Side-chain changes in a minibinder against thiol peroxidase

The surface that this binder covered, on a thiol peroxidase from Lactobacillaceae, ran from a basic patch of lysine and arginine, across a helix bearing a tyrosine and a glutamate, to a group of loops. The binder was a helical protein of 72 residues that faced this surface mainly with its first and third helices.

The target sequence was: MKVIAGGKEVSLVGNPPKIGQEMPHFKLTDAQGNRVKTRDFGGQLTLFSVIPDINTRVCSIQTKYFNQAMNQYATVRFVTVSTNTIAEQAAWCAAEGAENMEMMSDKEESFGYEMGLLIPQTGNLARSIYICDANKQIVYAQIVENQSDEPNYQAALAKLTELQAK

The starting binder sequence was: SLEAQVARLRRFKADRRRVRERVRRTDDRRARRIRARAAARGITVEEAVDDDWDELFDELLELLKRQRRLEQ

Nothing was measured: every structure and every effect on binding came from a computational prediction.

In the starting model, the binder's third helix presented Glu47, Asp51, Asp54 and Asp58 to the target's Lys27, Lys37 and Arg39. The binder's Leu9, Lys13, Phe57 and Leu61 gathered around target Tyr113 and Glu114, and its Arg68 reached toward target Glu109 and Pro120. Each mutant was built on, and compared with, the best design so far, called the reference. Initially that was the starting binder.

1. F57Y, in the binder's third helix, left predicted binding essentially unchanged. Phe57 had rested against target Ser110 and Glu114, whereas the tyrosine lay against Glu114 and His25. Elsewhere, binder Arg20 gained a salt bridge to target Glu22, and binder Arg16 lost its bridge to target Glu114. These polar surroundings apparently accommodated an added hydroxyl without net benefit, and the reference kept its phenylalanine.

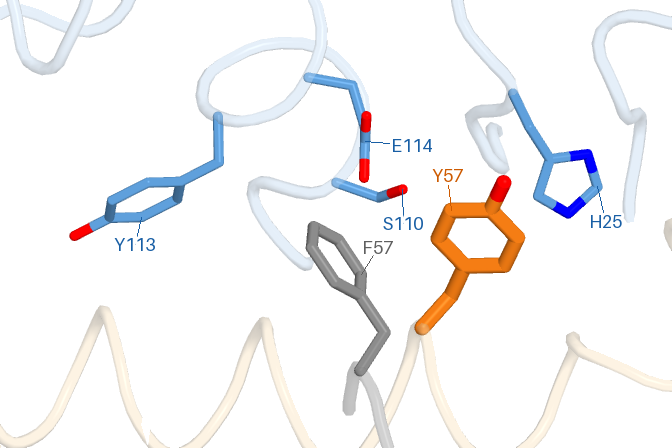
F57Y beside target His25, Ser110, Tyr113 and Glu114, with the old side chain in gray, the new one in orange and target residues in blue. Only one of the repeated predictions is pictured each time, with dashes for its possible hydrogen bonds; the description keeps to bonds found in a majority of the models.

2. L2F, at the beginning of the first helix, improved predicted binding. The leucine had only grazed target Ser11, Val13 and Pro120, but the phenylalanine settled against Pro120. Aromatic faces often pair well with proline rings, which may explain the gain, even though binder Phe57 lost touch with target Ser110. This mutant became the reference.

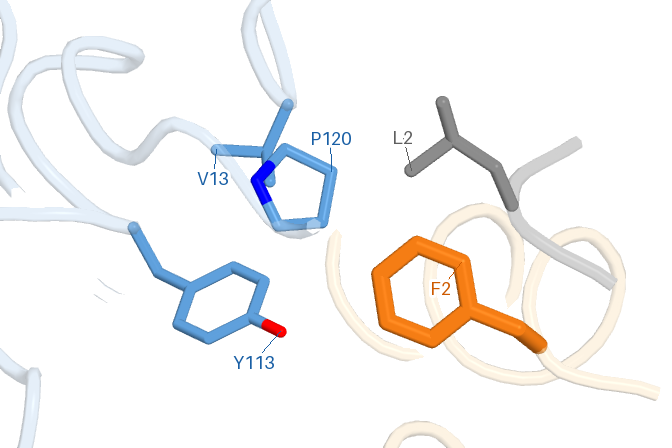
L2F near target Val13, Tyr113 and Pro120, with the old binder laid onto the new pose.

3. With E47N, early in the third helix, the design was predicted to bind far worse. Glu47 had lain against target Arg39 and formed a salt bridge with target Lys136. Asparagine is shorter and neutral, so it probably suited this basic patch less well. The mutant could not be placed reliably on the target, which left its contacts unknown.

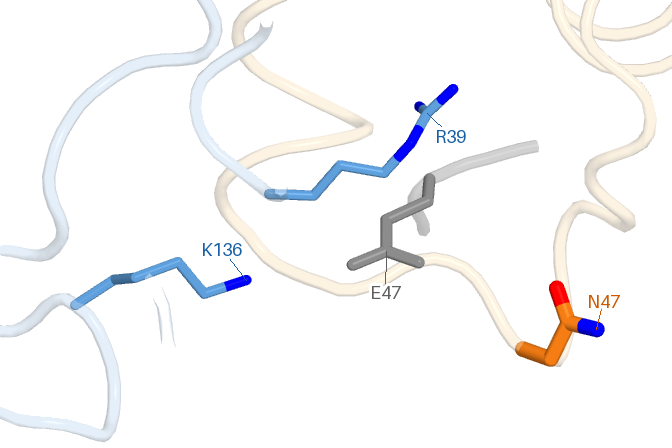
E47N near target Arg39 and Lys136, with the mutant laid onto the earlier design's pose.

4. Q72V, at the binder's C-terminus, made no appreciable difference to predicted binding. The glutamine had hydrogen-bonded to the backbone of target Gln121, while valine, whose side chain cannot make such a bond, merely brushed that residue. A bond at the very end of the chain seemed to be worth little, and the change was not kept.

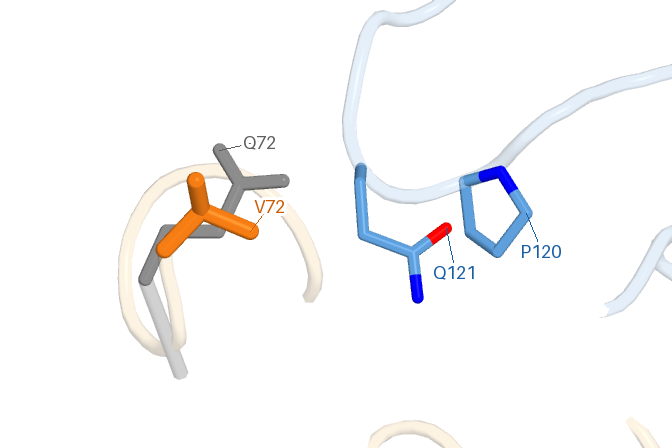
Q72V beside target Pro120 and Gln121.

5. The A14E mutant, altered in the first helix, was predicted to bind better. Neither alanine nor glutamate made a lasting contact with the target, so the contacts did not explain the result. One possibility was that an acid steadied this arginine-rich helix by pairing with positive charges a turn away. The new reference carried L2F/A14E.

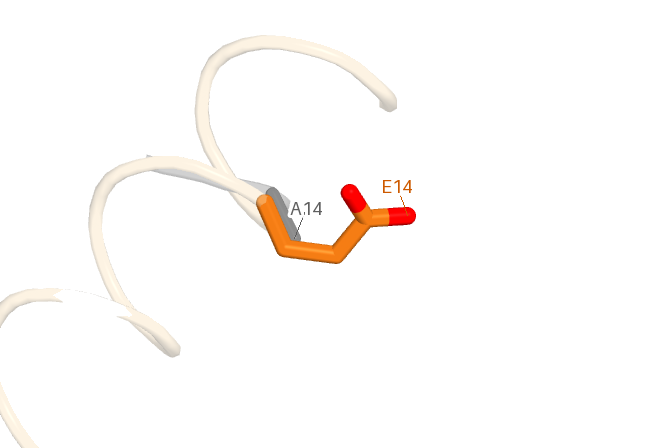
A14E on the binder, with no target residue close enough to be drawn.

6. F57W, in the third helix, greatly reduced predicted binding. Both the old ring and the new one leaned on target Glu114, so no lost partner accounted for the drop. Since tyrosine had been tolerated here in an earlier background, the site may have had room for a single ring but not for the broader indole. Phe57 stayed.

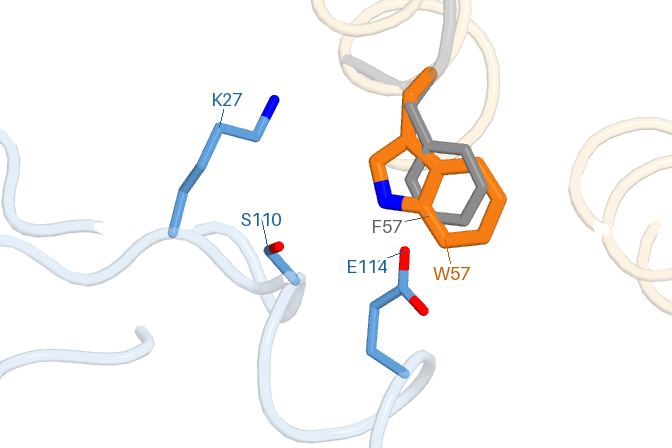
F57W among target Lys27, Ser110 and Glu114.

7. K65A, toward the end of the third helix, reduced predicted binding. Lys65 had stretched along target Glu109 and donated a hydrogen bond to the backbone of target Lys107. Alanine held no steady contact at all. The length and terminal amine of lysine probably both suited this acidic loop, and the reference retained it.

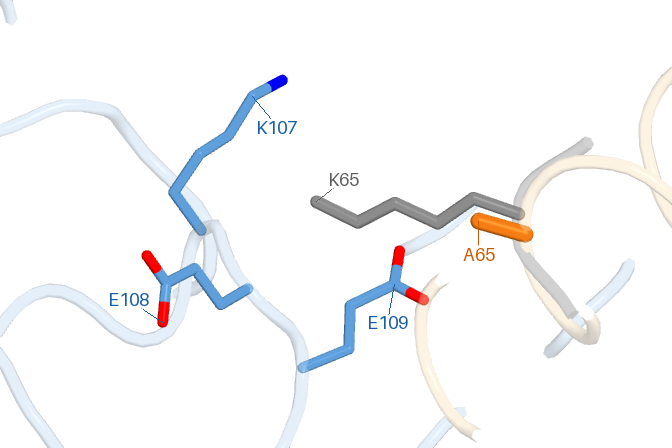
K65A next to target Lys107, Glu108 and Glu109.

8. R10D, a charge reversal in the first helix, improved predicted binding. Arg10 had hydrogen-bonded to the backbone of target Val13. The shorter aspartate instead engaged target Tyr113 through hydrogen bonding that also involved its own backbone. Nearby, the backbone of binder Leu9 bonded to the same tyrosine, binder Phe2 reached target Gln121, and binder Val6 met target Val13. This closer seating of the helix apparently outweighed the losses, which were binder Arg16 against target His25, binder Arg20 with target Glu22, and binder Leu64 against target Tyr113. The reference now carried L2F/R10D/A14E.

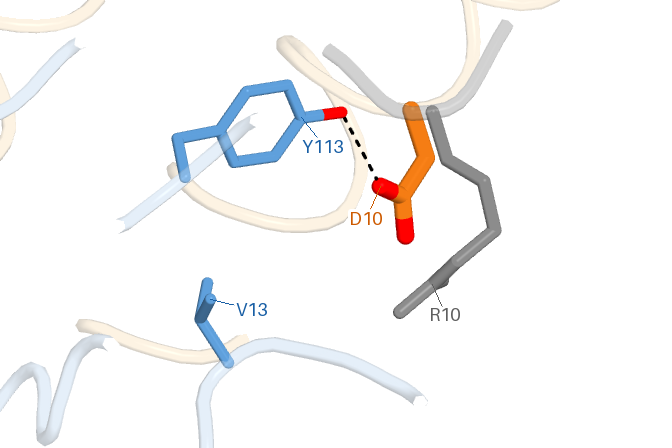
R10D with target Val13 and Tyr113.

9. With L9H, in the first helix, predicted binding was sharply reduced. Leu9 had nestled against target Tyr113 and bonded to it through the backbone. Histidine touched target Tyr113 and Glu114, but the whole pose shifted: binder Phe2 picked up target Ser11, Leu12 and Val13, and binder positions 9 and 10 no longer hydrogen-bonded to the tyrosine. The polar ring may have fitted poorly where leucine had sat.

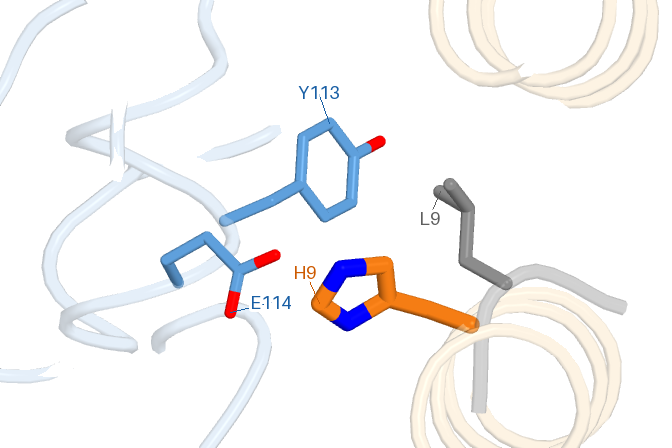
L9H beside target Tyr113 and Glu114.

10. L63F, in the third helix, gave a mutant predicted to bind much worse. Neither side chain touched the target consistently, so the effect was presumably indirect, perhaps from a larger group disturbing how the binder's helices fitted together. In keeping with that idea, binder Phe2 and Val6 lost contacts with the target's loops, while binder Phe57 and Leu64 gained contacts with its helix.

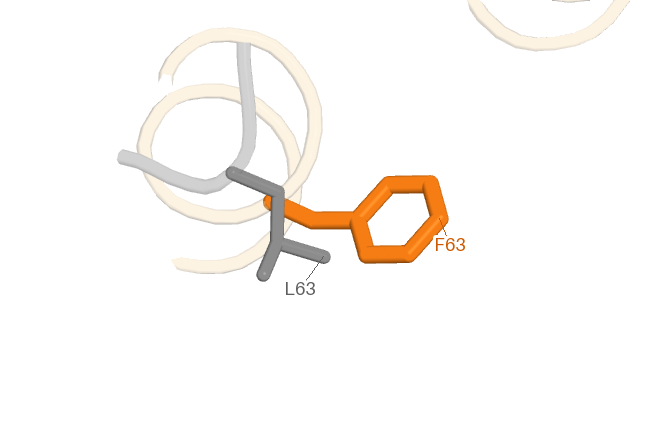
L63F on the binder, with no target residue near enough to appear.

11. E47M, in the third helix, strongly reduced predicted binding. Methionine still lay against target Arg39, as glutamate had, but it could not form the salt bridge to target Lys136. A short polar replacement and a long nonpolar one had now both fared badly, which pointed to the negative charge as the valuable feature of binder Glu47.

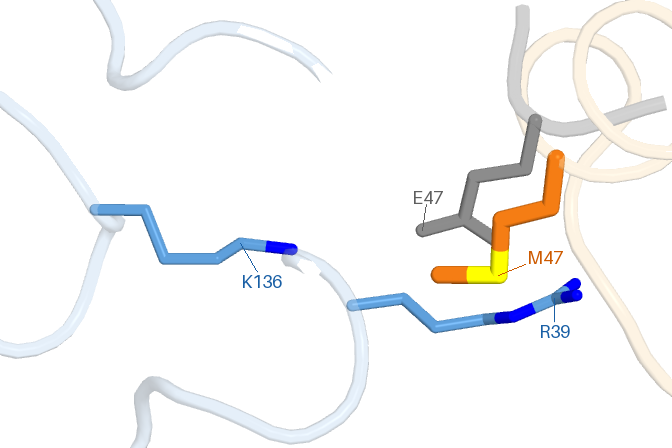
E47M near target Arg39 and Lys136.

12. The K13Y mutant, changed in the first helix, was predicted to bind far worse. Binder Lys13 had run alongside target Tyr113 and ended in a salt bridge with target Glu114. The new ring simply rested on Glu114, with no charge to offer it. Lysine probably fitted because it supplied both a hydrocarbon stem for the aromatic neighbor and a positive tip for the acidic one.

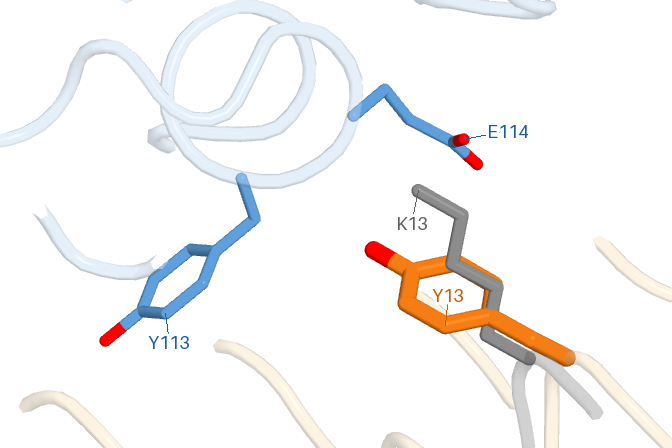
K13Y with target Tyr113 and Glu114.

13. After L61Y, in the third helix, predicted binding was about the same. Leu61 had contacted target Glu109, Ser110 and Tyr113. Tyrosine kept Ser110 and Tyr113 and traded Glu109 for a hydrogen bond to target Glu114, apparently an even exchange. Binder Phe2 also lost target Gln121, and binder Val6 lost target Val13, so those losses alone were a weak explanation for a drop in other mutants. The reference kept Leu61.

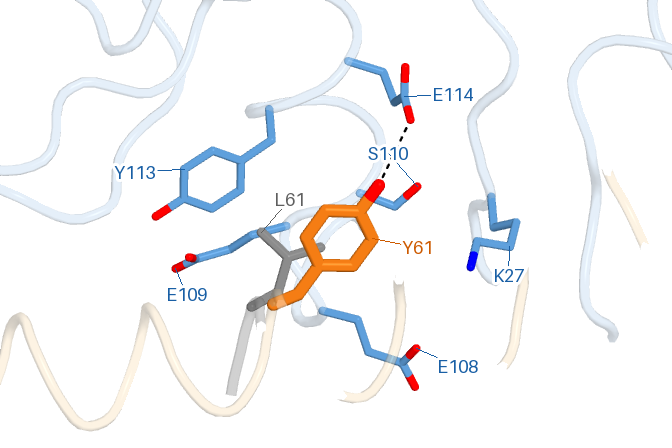
L61Y among target Lys27, Glu108, Glu109, Ser110, Tyr113 and Glu114.

14. D54Q, in the third helix, reduced predicted binding by a wide margin. Asp54 had formed salt bridges with target Lys27 and Lys37, a backbone hydrogen bond with Lys27, and a hydrogen bond with target His25. Glutamine preserved the bond to His25 and still touched Lys27, but the salt bridges and the backbone bond disappeared. A longer, neutral amide seemed a poor substitute for a carboxylate between these lysines.

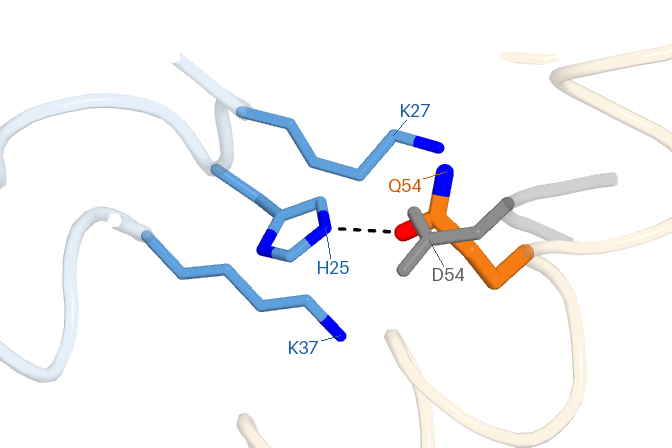
D54Q beside target His25, Lys27 and Lys37.

15. L9W, in the first helix, left predicted binding roughly unchanged. Tryptophan spanned target Tyr113 and Glu114, without the backbone bond that leucine had made to the tyrosine. Binder Phe2 gained contact with target Tyr113, binder Lys13 bonded to the backbone of target Glu114, and binder Arg20 paired with target Glu22. These additions may have offset the contacts lost along the first helix. The change was not carried forward.

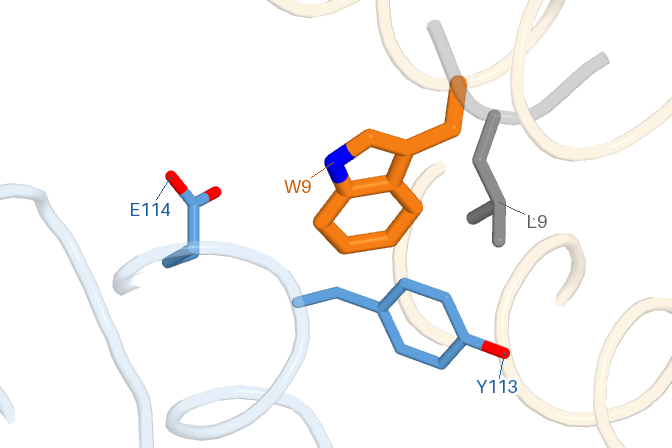
L9W next to target Tyr113 and Glu114.

16. With L9F at the same position, the design was predicted to bind much worse. Phenylalanine also lay against target Tyr113 and Glu114, and binder positions 9 and 10 lost their hydrogen bonding to the tyrosine, as they had with histidine. Neither bulk nor aromaticity alone could be blamed, because tryptophan had been tolerated. The difference may have lain in how each ring repositioned its neighbors.

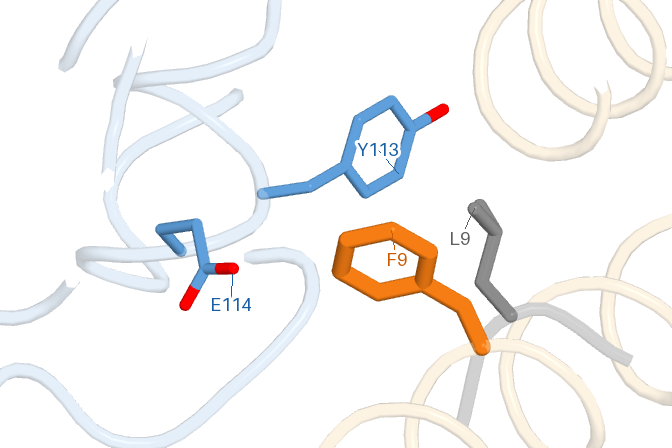
L9F near target Tyr113 and Glu114.

17. D51P, within the third helix, greatly reduced predicted binding. Asp51 had made salt bridges to target Lys37 and Arg39, whereas proline found no stable partner. Proline also lacks the backbone amide hydrogen that a helix uses for its own bonding. Lost charge and a distorted helix were both plausible causes, and this mutant could not separate them.

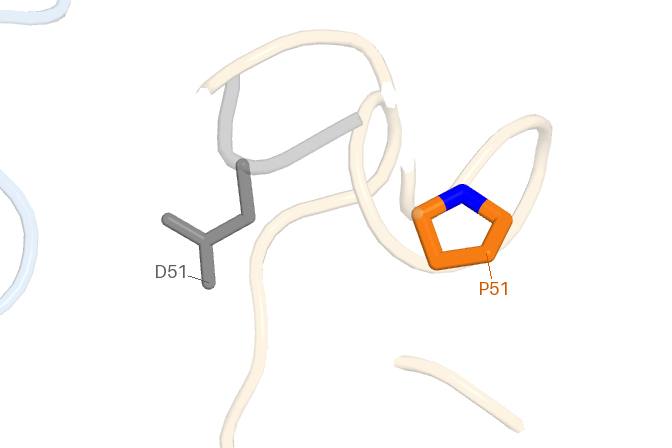
D51P with the old binder laid onto the new pose and no target residue close enough to be drawn.

18. The V6I mutant, altered in the first helix, was predicted to bind far worse. Both side chains sat against target Val13, so the direct contact did not explain so large an effect. Binder Leu9 and Asp10 lost their backbone hydrogen bonds to target Tyr113, suggesting, though not establishing, that the extra carbon had nudged the helix out of place. Val6 was retained.

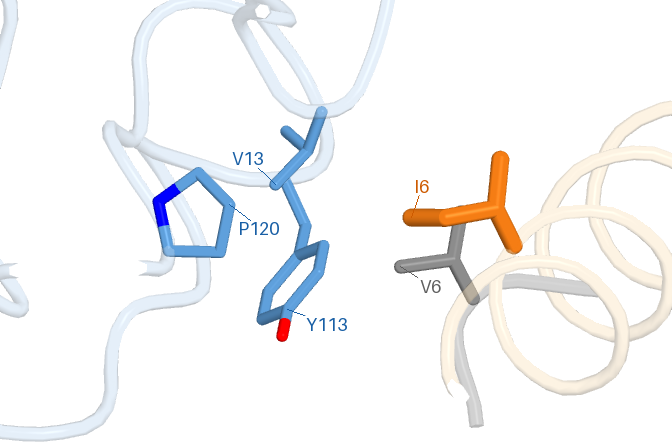
V6I among target Val13, Tyr113 and Pro120.

The best design overall was the L2F/R10D/A14E mutant. It was predicted to bind far better than the starting binder, and its interface was modelled with confidence.

Its sequence was: SFEAQVARLDRFKEDRRRVRERVRRTDDRRARRIRARAAARGITVEEAVDDDWDELFDELLELLKRQRRLEQ

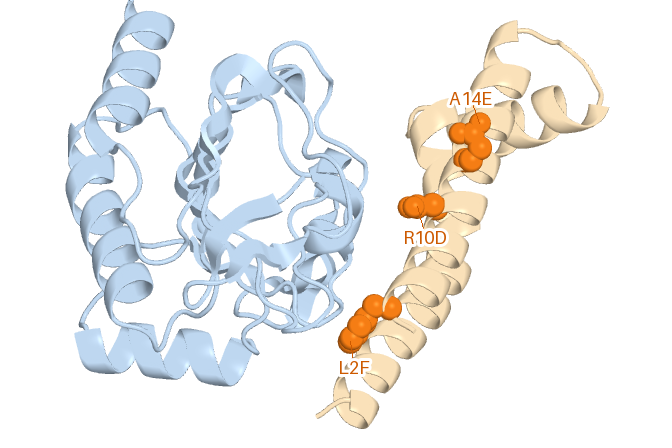
The whole final complex, with the target in pale blue, the binder in pale orange and the side chains of L2F/R10D/A14E as orange spheres.

Against the target's basic patch, the predictions favored acids on the binder's third helix: Glu47 for target Lys136 and Arg39, Asp51 for target Lys37 and Arg39, and Asp54 for target Lys27 and Lys37. Where the target turned acidic, they favored long basic side chains, with binder Lys13 at target Glu114 and binder Lys65 at target Glu109. Binder Arg16, Asp58 and Arg68 also formed modelled salt bridges, but were never varied.

Around target Tyr113, the predictions favored a short hydrogen-bond acceptor at binder position 10, supported by the binder's Leu9, Phe57 and Leu61. Tryptophan at 9 and tyrosine at 57 or 61 were tolerated without gain. Toward the loops, the preferred binder residues were an aromatic Phe2 against target Pro120 and a compact Val6 against target Val13, while binder Glu14 helped without a steady contact.

The changes to avoid, by these predictions, were neutral replacements for the binder's charges at 13, 47, 51, 54 and 65, including proline within the helix, along with histidine or phenylalanine at 9, tryptophan at 57, and added bulk at 6 or 63.